# Binding a Helical Surface: A Minibinder for a Rice K-box Domain

A helical surface offers a binder no deep pocket to fill. Its greasy side chains sit among charged ones, so a partner has to cover the hydrocarbon without stranding a charge away from water. That is the problem posed by the K-box domain of MADS-box transcription factor 2 from rice (Oryza sativa subsp. japonica).

The target sequence: HKSLSAEIDRIKKENDNMQIELRHLKGEDLNSLQPKELIMIEEALDNGIVNVNDKLMDHWERHVRTDKMLEDENKLLAFKLHQQDIA

The starting minibinder, 70 residues in two helices: SSEELTRALEASFPGFRRATRLLRHLTRLIRILEAGDESDEDREATADAAISDIEQIIQILSDVRDVLNA

Predicted starting complex, target first:
Amino acid sequence: HKSLSAEIDRIKKENDNMQIELRHLKGEDLNSLQPKELIMIEEALDNGIVNVNDKLMDHWERHVRTDKMLEDENKLLAFKLHQQDIA
Amino acid sequence: SSEELTRALEASFPGFRRATRLLRHLTRLIRILEAGDESDEDREATADAAISDIEQIIQILSDVRDVLNA
């Protein structure tokens, strides 16, 4: 598994590459721009959106799981306090 | 810190949805350019709009990636 620093570097390189491609498009005559160039970028963006969605869902699931653990601990504590009151 | 993470995650979903909507719009613009039925002026405006969509999507993805990897 890659370290956090390595993952940050990879994401930065991907963003840098897309910015380079965008600058190339901006330097072209818009009337001569070929749809094939745009399709390649669109596919890269689609892949990027899928990857971000996967990471966002992973983060959200992890956060929800942590909240569930805290809720369960709170329920156990409340149960223990209730037992003390009954006794 | 946990509250900041929760707000960051919640704030990221609207940006992701906007990026998806922009991608659909970009796909439609590309189809228009492929059809080749536009005047030179209309083609230039369509290409410019496509480039603008690309720029906005890249910025949104960069922002969301920063949140997820911070």

All the structures and binding effects described here are computed, and none is measured. Each design is compared with the parent sequence, meaning the best one so far, and edits always refer to binder residues. The starting design has no reliably predicted placement on the target.

## The binder's two helices

Does A19→L + E44→W + E55→M outperform the parent sequence at binding? No, it is predicted to underperform. The edits enlarge an alanine on helix 1 and replace two acids on helix 2 with hydrophobic side chains. Extra greasy surface generally pays only when it meets a matching patch, and neither model is certain enough to show one.

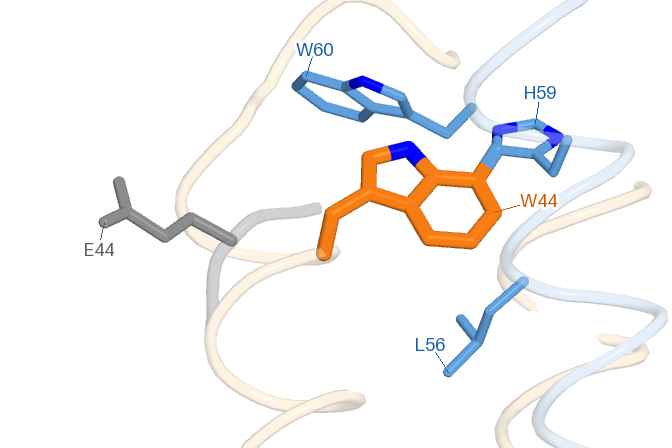
E44→W near target L56, H59 and W60, with the old binder overlaid on the new pose, the old side chain gray, the new one orange and target residues blue. Dashes in these pictures mark polar contacts in a single prediction; the discussion ignores those that don't recur across predictions.

Does L61→E + L68→M weaken or strengthen the binder's grip? It weakens the predicted grip. Two leucines late in helix 2 give way to an acid and a more flexible hydrophobe. Glutamate is costly to bury, which could matter here, but the two effects cannot be separated.

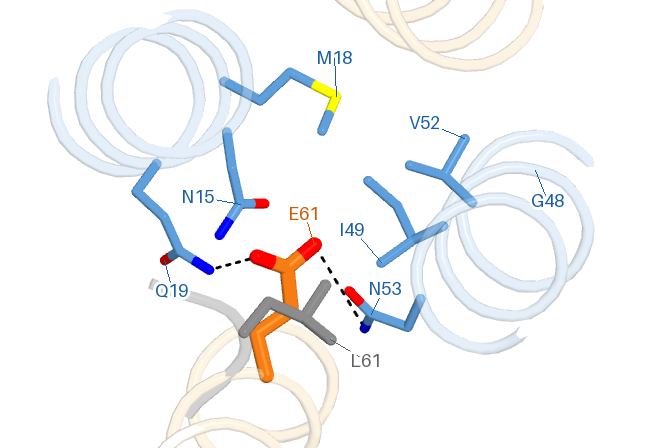
L61→E with target N15, M18, Q19, G48, I49, V52 and N53.

How does I57→W change affinity for the target? It probably lowers it, according to the prediction. This helix 2 position stays hydrophobic but trades a compact, branched side chain for a broad double ring. Shape is a plausible problem, though no dependable contacts confirm it.

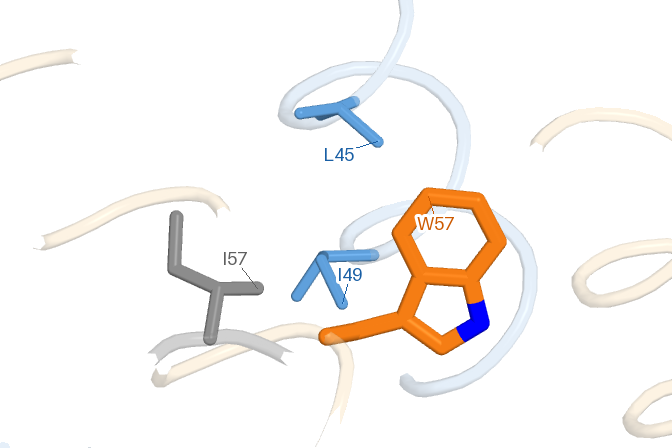
I57→W beside target L45 and I49.

Good or bad for binding: L5→I + L33→F? Bad, as modelled. Both edits lie on helix 1 and replace leucine with a residue somewhat less inclined to form helices. The binder's placement remains uncertain, so the interface offers no explanation.

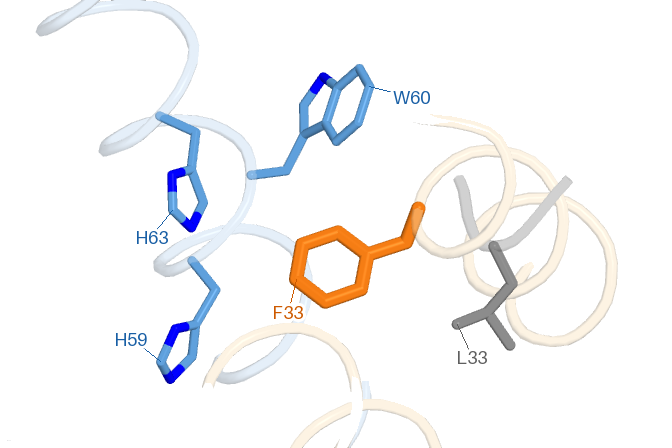
L33→F near target H59, W60 and H63, with the old binder superimposed.

Is F16→L + D40→S + E44→F a gain-of-affinity combination? No, it reduces predicted affinity. Helix 1 loses an aromatic ring, while the start of helix 2 gains one and sheds two negative charges. Any of the three edits could be responsible.

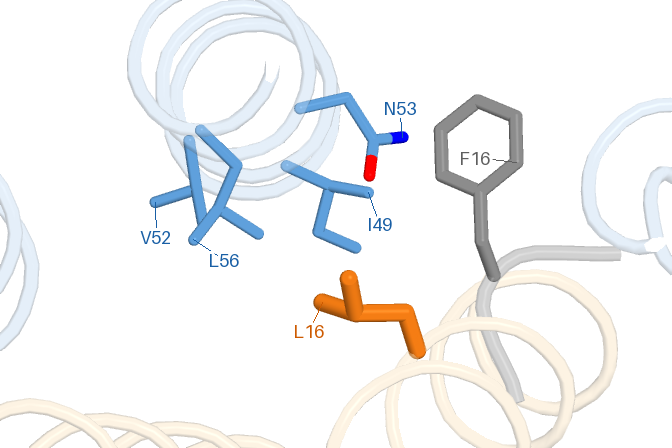
F16→L with target I49, V52, N53 and L56.

Does A19→L alone outperform the parent sequence? No, it is expected to underperform. With its earlier companions removed, this helix 1 edit proves unfavorable by itself. One inference is that the position has little room for more than alanine's methyl group.

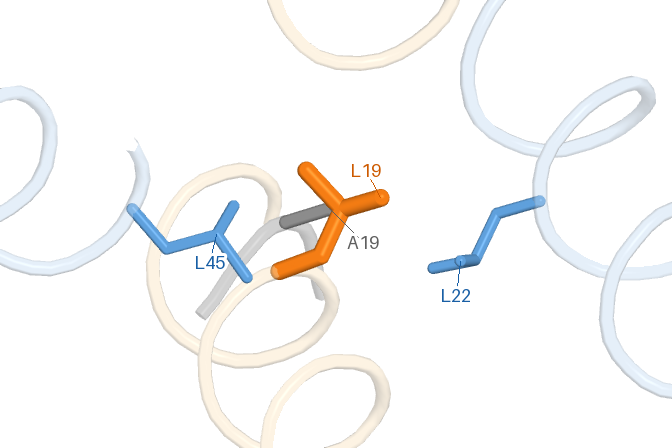
A19→L near target L22 and L45, with the old binder superimposed.

Would L9→R + F16→L + A47→V loosen or tighten the hold on the target? It loosens it in the model. Helix 1 gains a charge and loses a ring, and helix 2 swaps helix-friendly alanine for valine. F16→L has now appeared in two losing designs, but never alone, so its own effect is unknown.

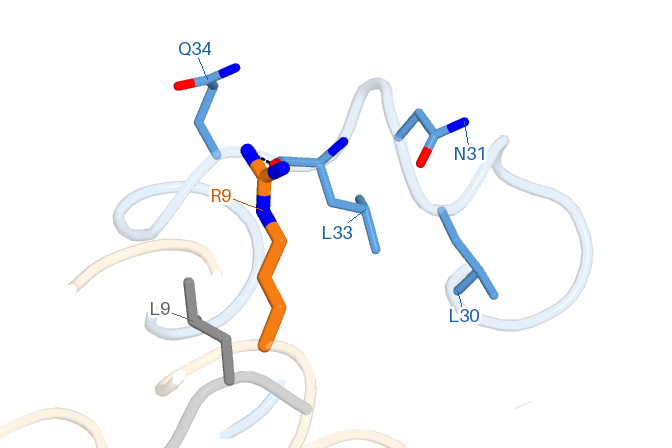
L9→R near target L30, N31, L33 and Q34, with the old binder superimposed.

What does L26→K do to affinity? It probably lowers it, by the computed comparison. Lysine puts a charge into the repeating hydrophobic pattern of helix 1. That might disturb either the binder's own fold or its binding face.

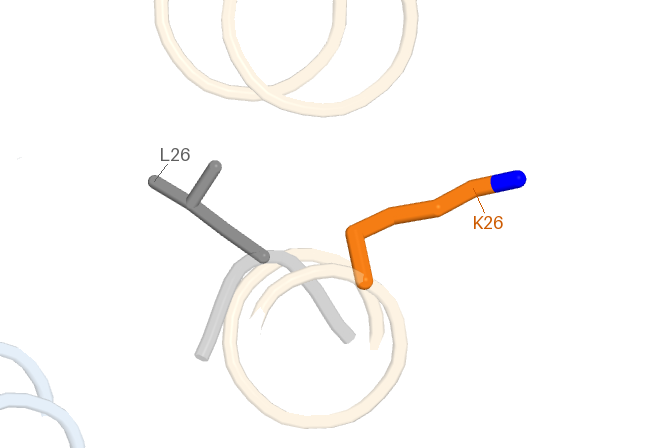
L26→K with the old binder superimposed and no target residue close enough to draw.

Is I51→Q + N69→S good or bad for binding? The prediction says bad. Helix 2 exchanges an isoleucine for a polar amide and shortens a side chain near its end. Lost hydrophobic surface is a reasonable suspect, although neither edit is tested separately.

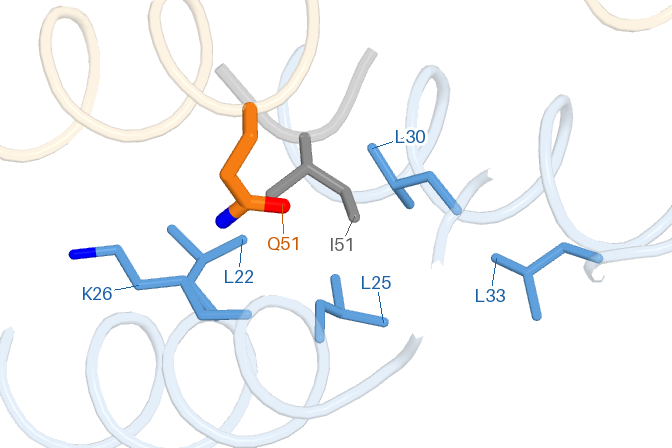
I51→Q with target L22, L25, K26, L30 and L33.

Is R43→E a gain-of-affinity edit? No, computed affinity falls. The charge flips from positive to negative in an already acidic stretch of helix 2. Repulsion within the binder could contribute, but this model is too uncertain to identify a cause.

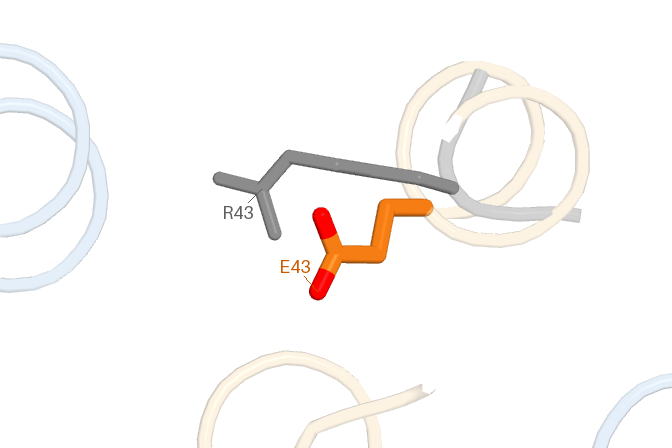
R43→E with the old binder superimposed and no target residue within drawing range.

## The second half of helix 1

Does L23→N + E44→V bind better than the parent sequence? No, it is predicted to bind worse. Helix 1 loses a leucine and helix 2 loses an acid, each to a poorer helix former. There is again no trustworthy placement to interpret, and the starting design remains the parent sequence.

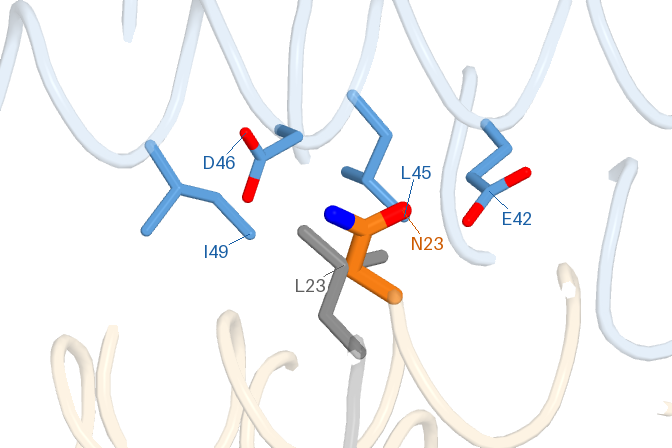
L23→N with target E42, L45, D46 and I49.

Does T27→R weaken or strengthen the grip? It strengthens the predicted grip. With threonine at this helix 1 position the binder has no settled placement, whereas with arginine it has one, including a salt bridge to target E42. The long, positive side chain plausibly reaches an acid that short, neutral threonine cannot pair with, helping to align the helices. T27→R is carried forward.

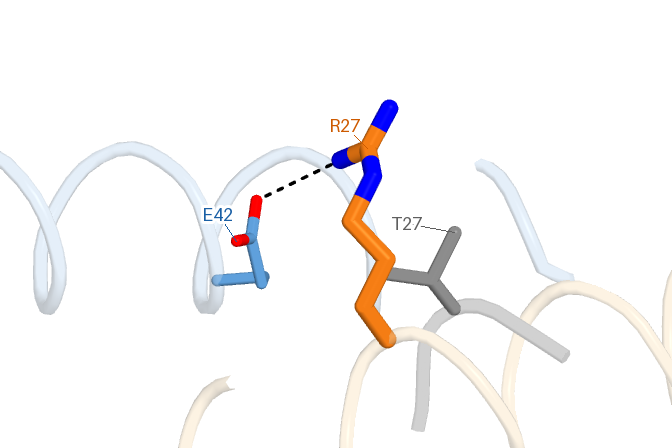
T27→R beside target E42.

How does I30→W + I57→Y + I58→S change affinity? It is expected to lower it sharply. In the parent sequence, binder I30 on helix 1 rests against target L38, I39 and E42. On helix 2, I57 meets target L45 and I49, and I58 meets target M18 and Q19. After the edits, the complex no longer has a reliable arrangement. Two bulky rings may crowd the interface while serine leaves a gap, but the blame cannot be divided.

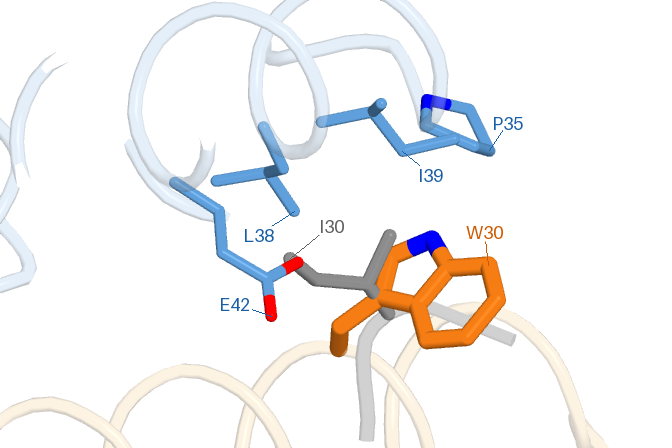
I30→W with target P35, L38, I39 and E42.

Good or bad for binding: L33→W? Very bad, as predicted. Binder L33, at the end of helix 1, only grazes target P35 and L38, yet tryptophan here makes the whole placement uncertain. The ring may not fit, or leucine may support the binder's own fold. A lightly contacting residue is not necessarily free to change.

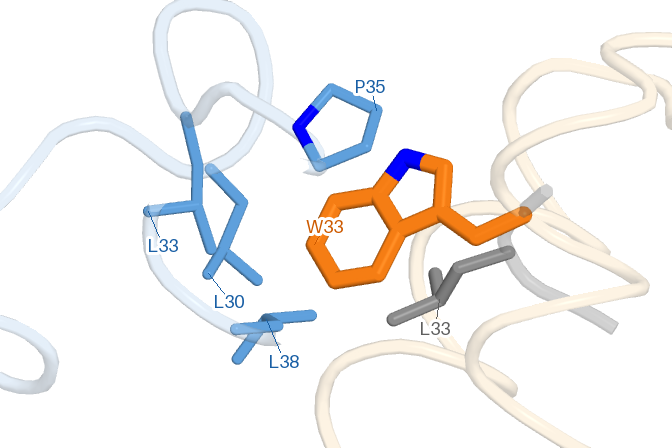
Binder L33→W with target L30, L33, P35 and L38.

## The two ends of the interface

Is E10→R + F16→I + R65→L a gain-of-affinity combination? Yes, predicted affinity improves greatly. On helix 1, E10 has no consistent partner, while R10 lies against target W60, as arginine often does with aromatic rings. Binder F16 touches target V52 and N53, and the smaller I16 retains N53. On helix 2, R65 contacts target I11, K12 and N15 and hydrogen bonds to the I11 backbone. L65 gives up that bond and sits against target I11, K12 and V52, perhaps a better home for a neutral hydrophobe than for a positive charge.

The neighbors adjust too. Binder L5 shifts from target H59 to H63, binder L9 leaves target L56 and gains H63, and binder F13 picks up target W60. All three edits are kept, and the credit belongs to the set.

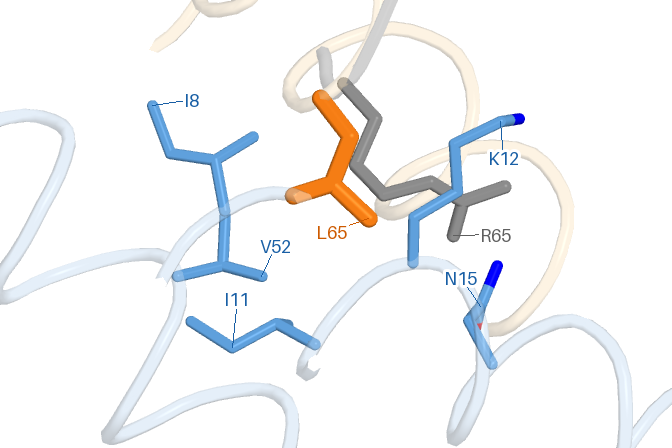
R65→L with target I8, I11, K12, N15 and V52.

Does D40→P + D48→R outperform the parent sequence? Yes, it is predicted to bind better. Position 40 just brushes target N31 before and after, and lies at the start of helix 2, where proline is usually tolerated. Binder D48 hardly reaches target L30, but R48 settles against it, presumably using its longer hydrocarbon stem. Far along the helix, binder D66 gains a salt bridge to target K12. Both edits are carried forward, with their separate contributions unknown.

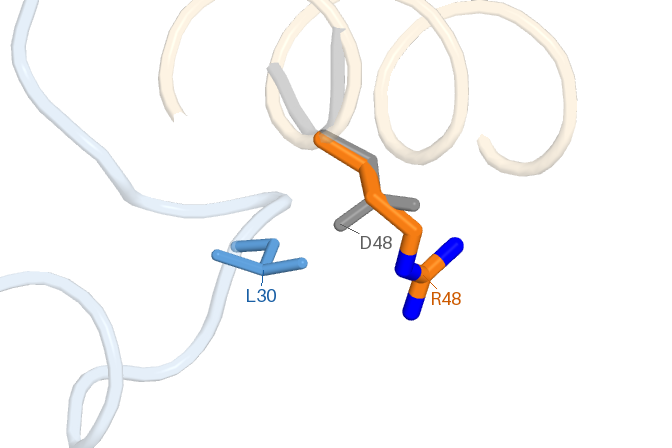
D48→R beside target L30.

Does L68→I weaken or strengthen the grip? It weakens it in the prediction. Either side chain, at the end of helix 2, touches target K55, L56 and H59, so the local contacts do not explain the result. Elsewhere, binder R48 loses target L30, and binder D66 loses its bridge to target K12. Branching closer to the backbone may subtly alter how the helix sits.

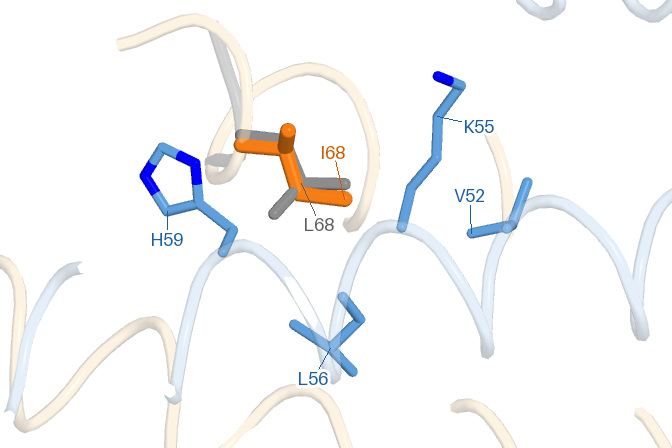
L68→I near target V52, K55, L56 and H59, with the old binder superimposed.

## Along the binding face

How does E55→G + D66→E change affinity? Predicted affinity drops steeply. Binder E55 lies against target L22 and pairs with target K26, whereas G55 merely skims target N15. Binder E66 keeps the charge of D66 but loses the bridge to target K12 and finds no steady replacement.

Contacts also shift along helix 2. Binder R43 moves its hydrogen bond from the backbone of target N31 to that of L30, and binder A47 and A50 gain target L22 and L38, respectively. Binder R48 and I51 lose target L30 and K26. The missing salt bridges and a flexible glycine in mid-helix probably outweigh the new contacts.

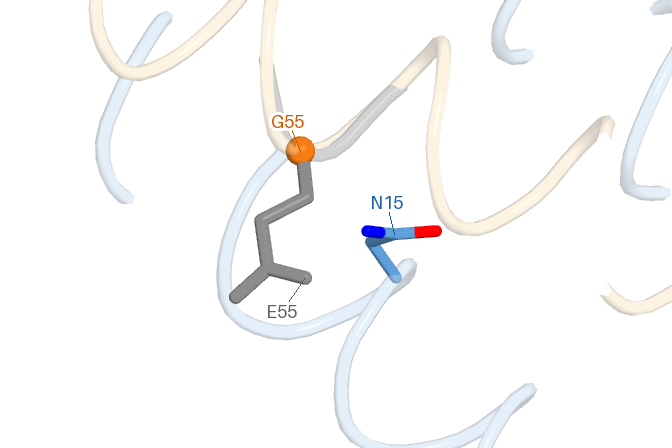
E55→G near target N15, with the old binder superimposed.

Good or bad for binding: I16→M? Neither, as the two designs are predicted to perform about alike. In the current parent sequence, this helix 1 isoleucine touches target V52 and N53. Methionine keeps both and adds target I49, but the cost of ordering a flexible chain may cancel the benefit. Isoleucine stays.

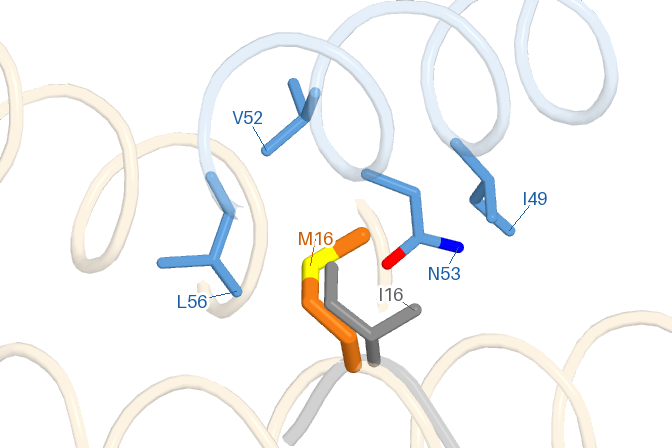
I16→M with target I49, V52, N53 and L56.

## The whole interface

The best design carries E10→R + F16→I + T27→R + D40→P + D48→R + R65→L. It is predicted to bind far better than the start, with a confidently modelled interface.

Its sequence: SSEELTRALRASFPGIRRATRLLRHLRRLIRILEAGDESPEDREATARAAISDIEQIIQILSDVLDVLNA

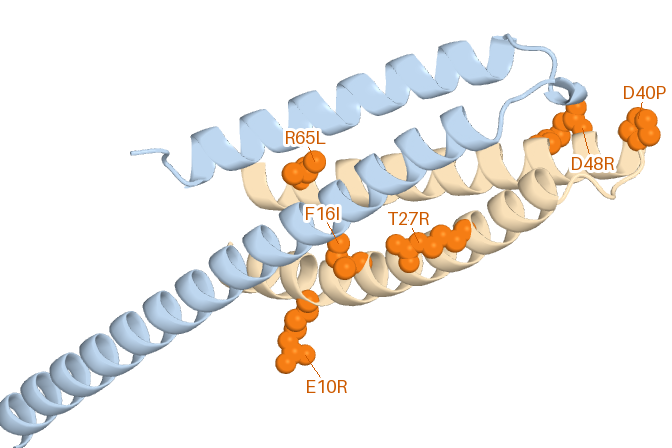
The final complex, with the target pale blue, the binder pale orange and side chains that differ from the start shown as orange spheres.

The predictions favor a long, mostly aliphatic face built from both binder helices. On helix 1, A19, L23, L26 and I30 cover the target from L38 to I49. On helix 2, I51, I54 and I58 gather around target L22, while I57 and L61 meet target I49. Binder V64 and L65 touch target V52, and binder L68 reaches target L56. This layout suggests, in hindsight, why designs with polar or charged residues at binder positions 23, 26, 51 and 61 fare poorly, although only position 26 is tested alone.

Around that face, the models favor matched charges: binder R27 with target E42 and D46, binder E55 with target K26, and binder D66 with target K12. R27 has the clearest support, because its benefit appears as a single edit. At one end, binder L9, R10 and F13 surround target W60, with isoleucine or methionine serving at binder position 16 nearby. At the other, binder R43 hydrogen bonds to the backbone of target N31 and L33, and binder R48 leans on target L30.

The predictions argue against tryptophan at binder positions 33 and 57, leucine at 19, isoleucine at 68, an acid at 43, and combinations that break the salt bridges. What they favor for this target is hydrophobic side chains sized to fit, on intact helices, with charged residues placed within reach of a partner.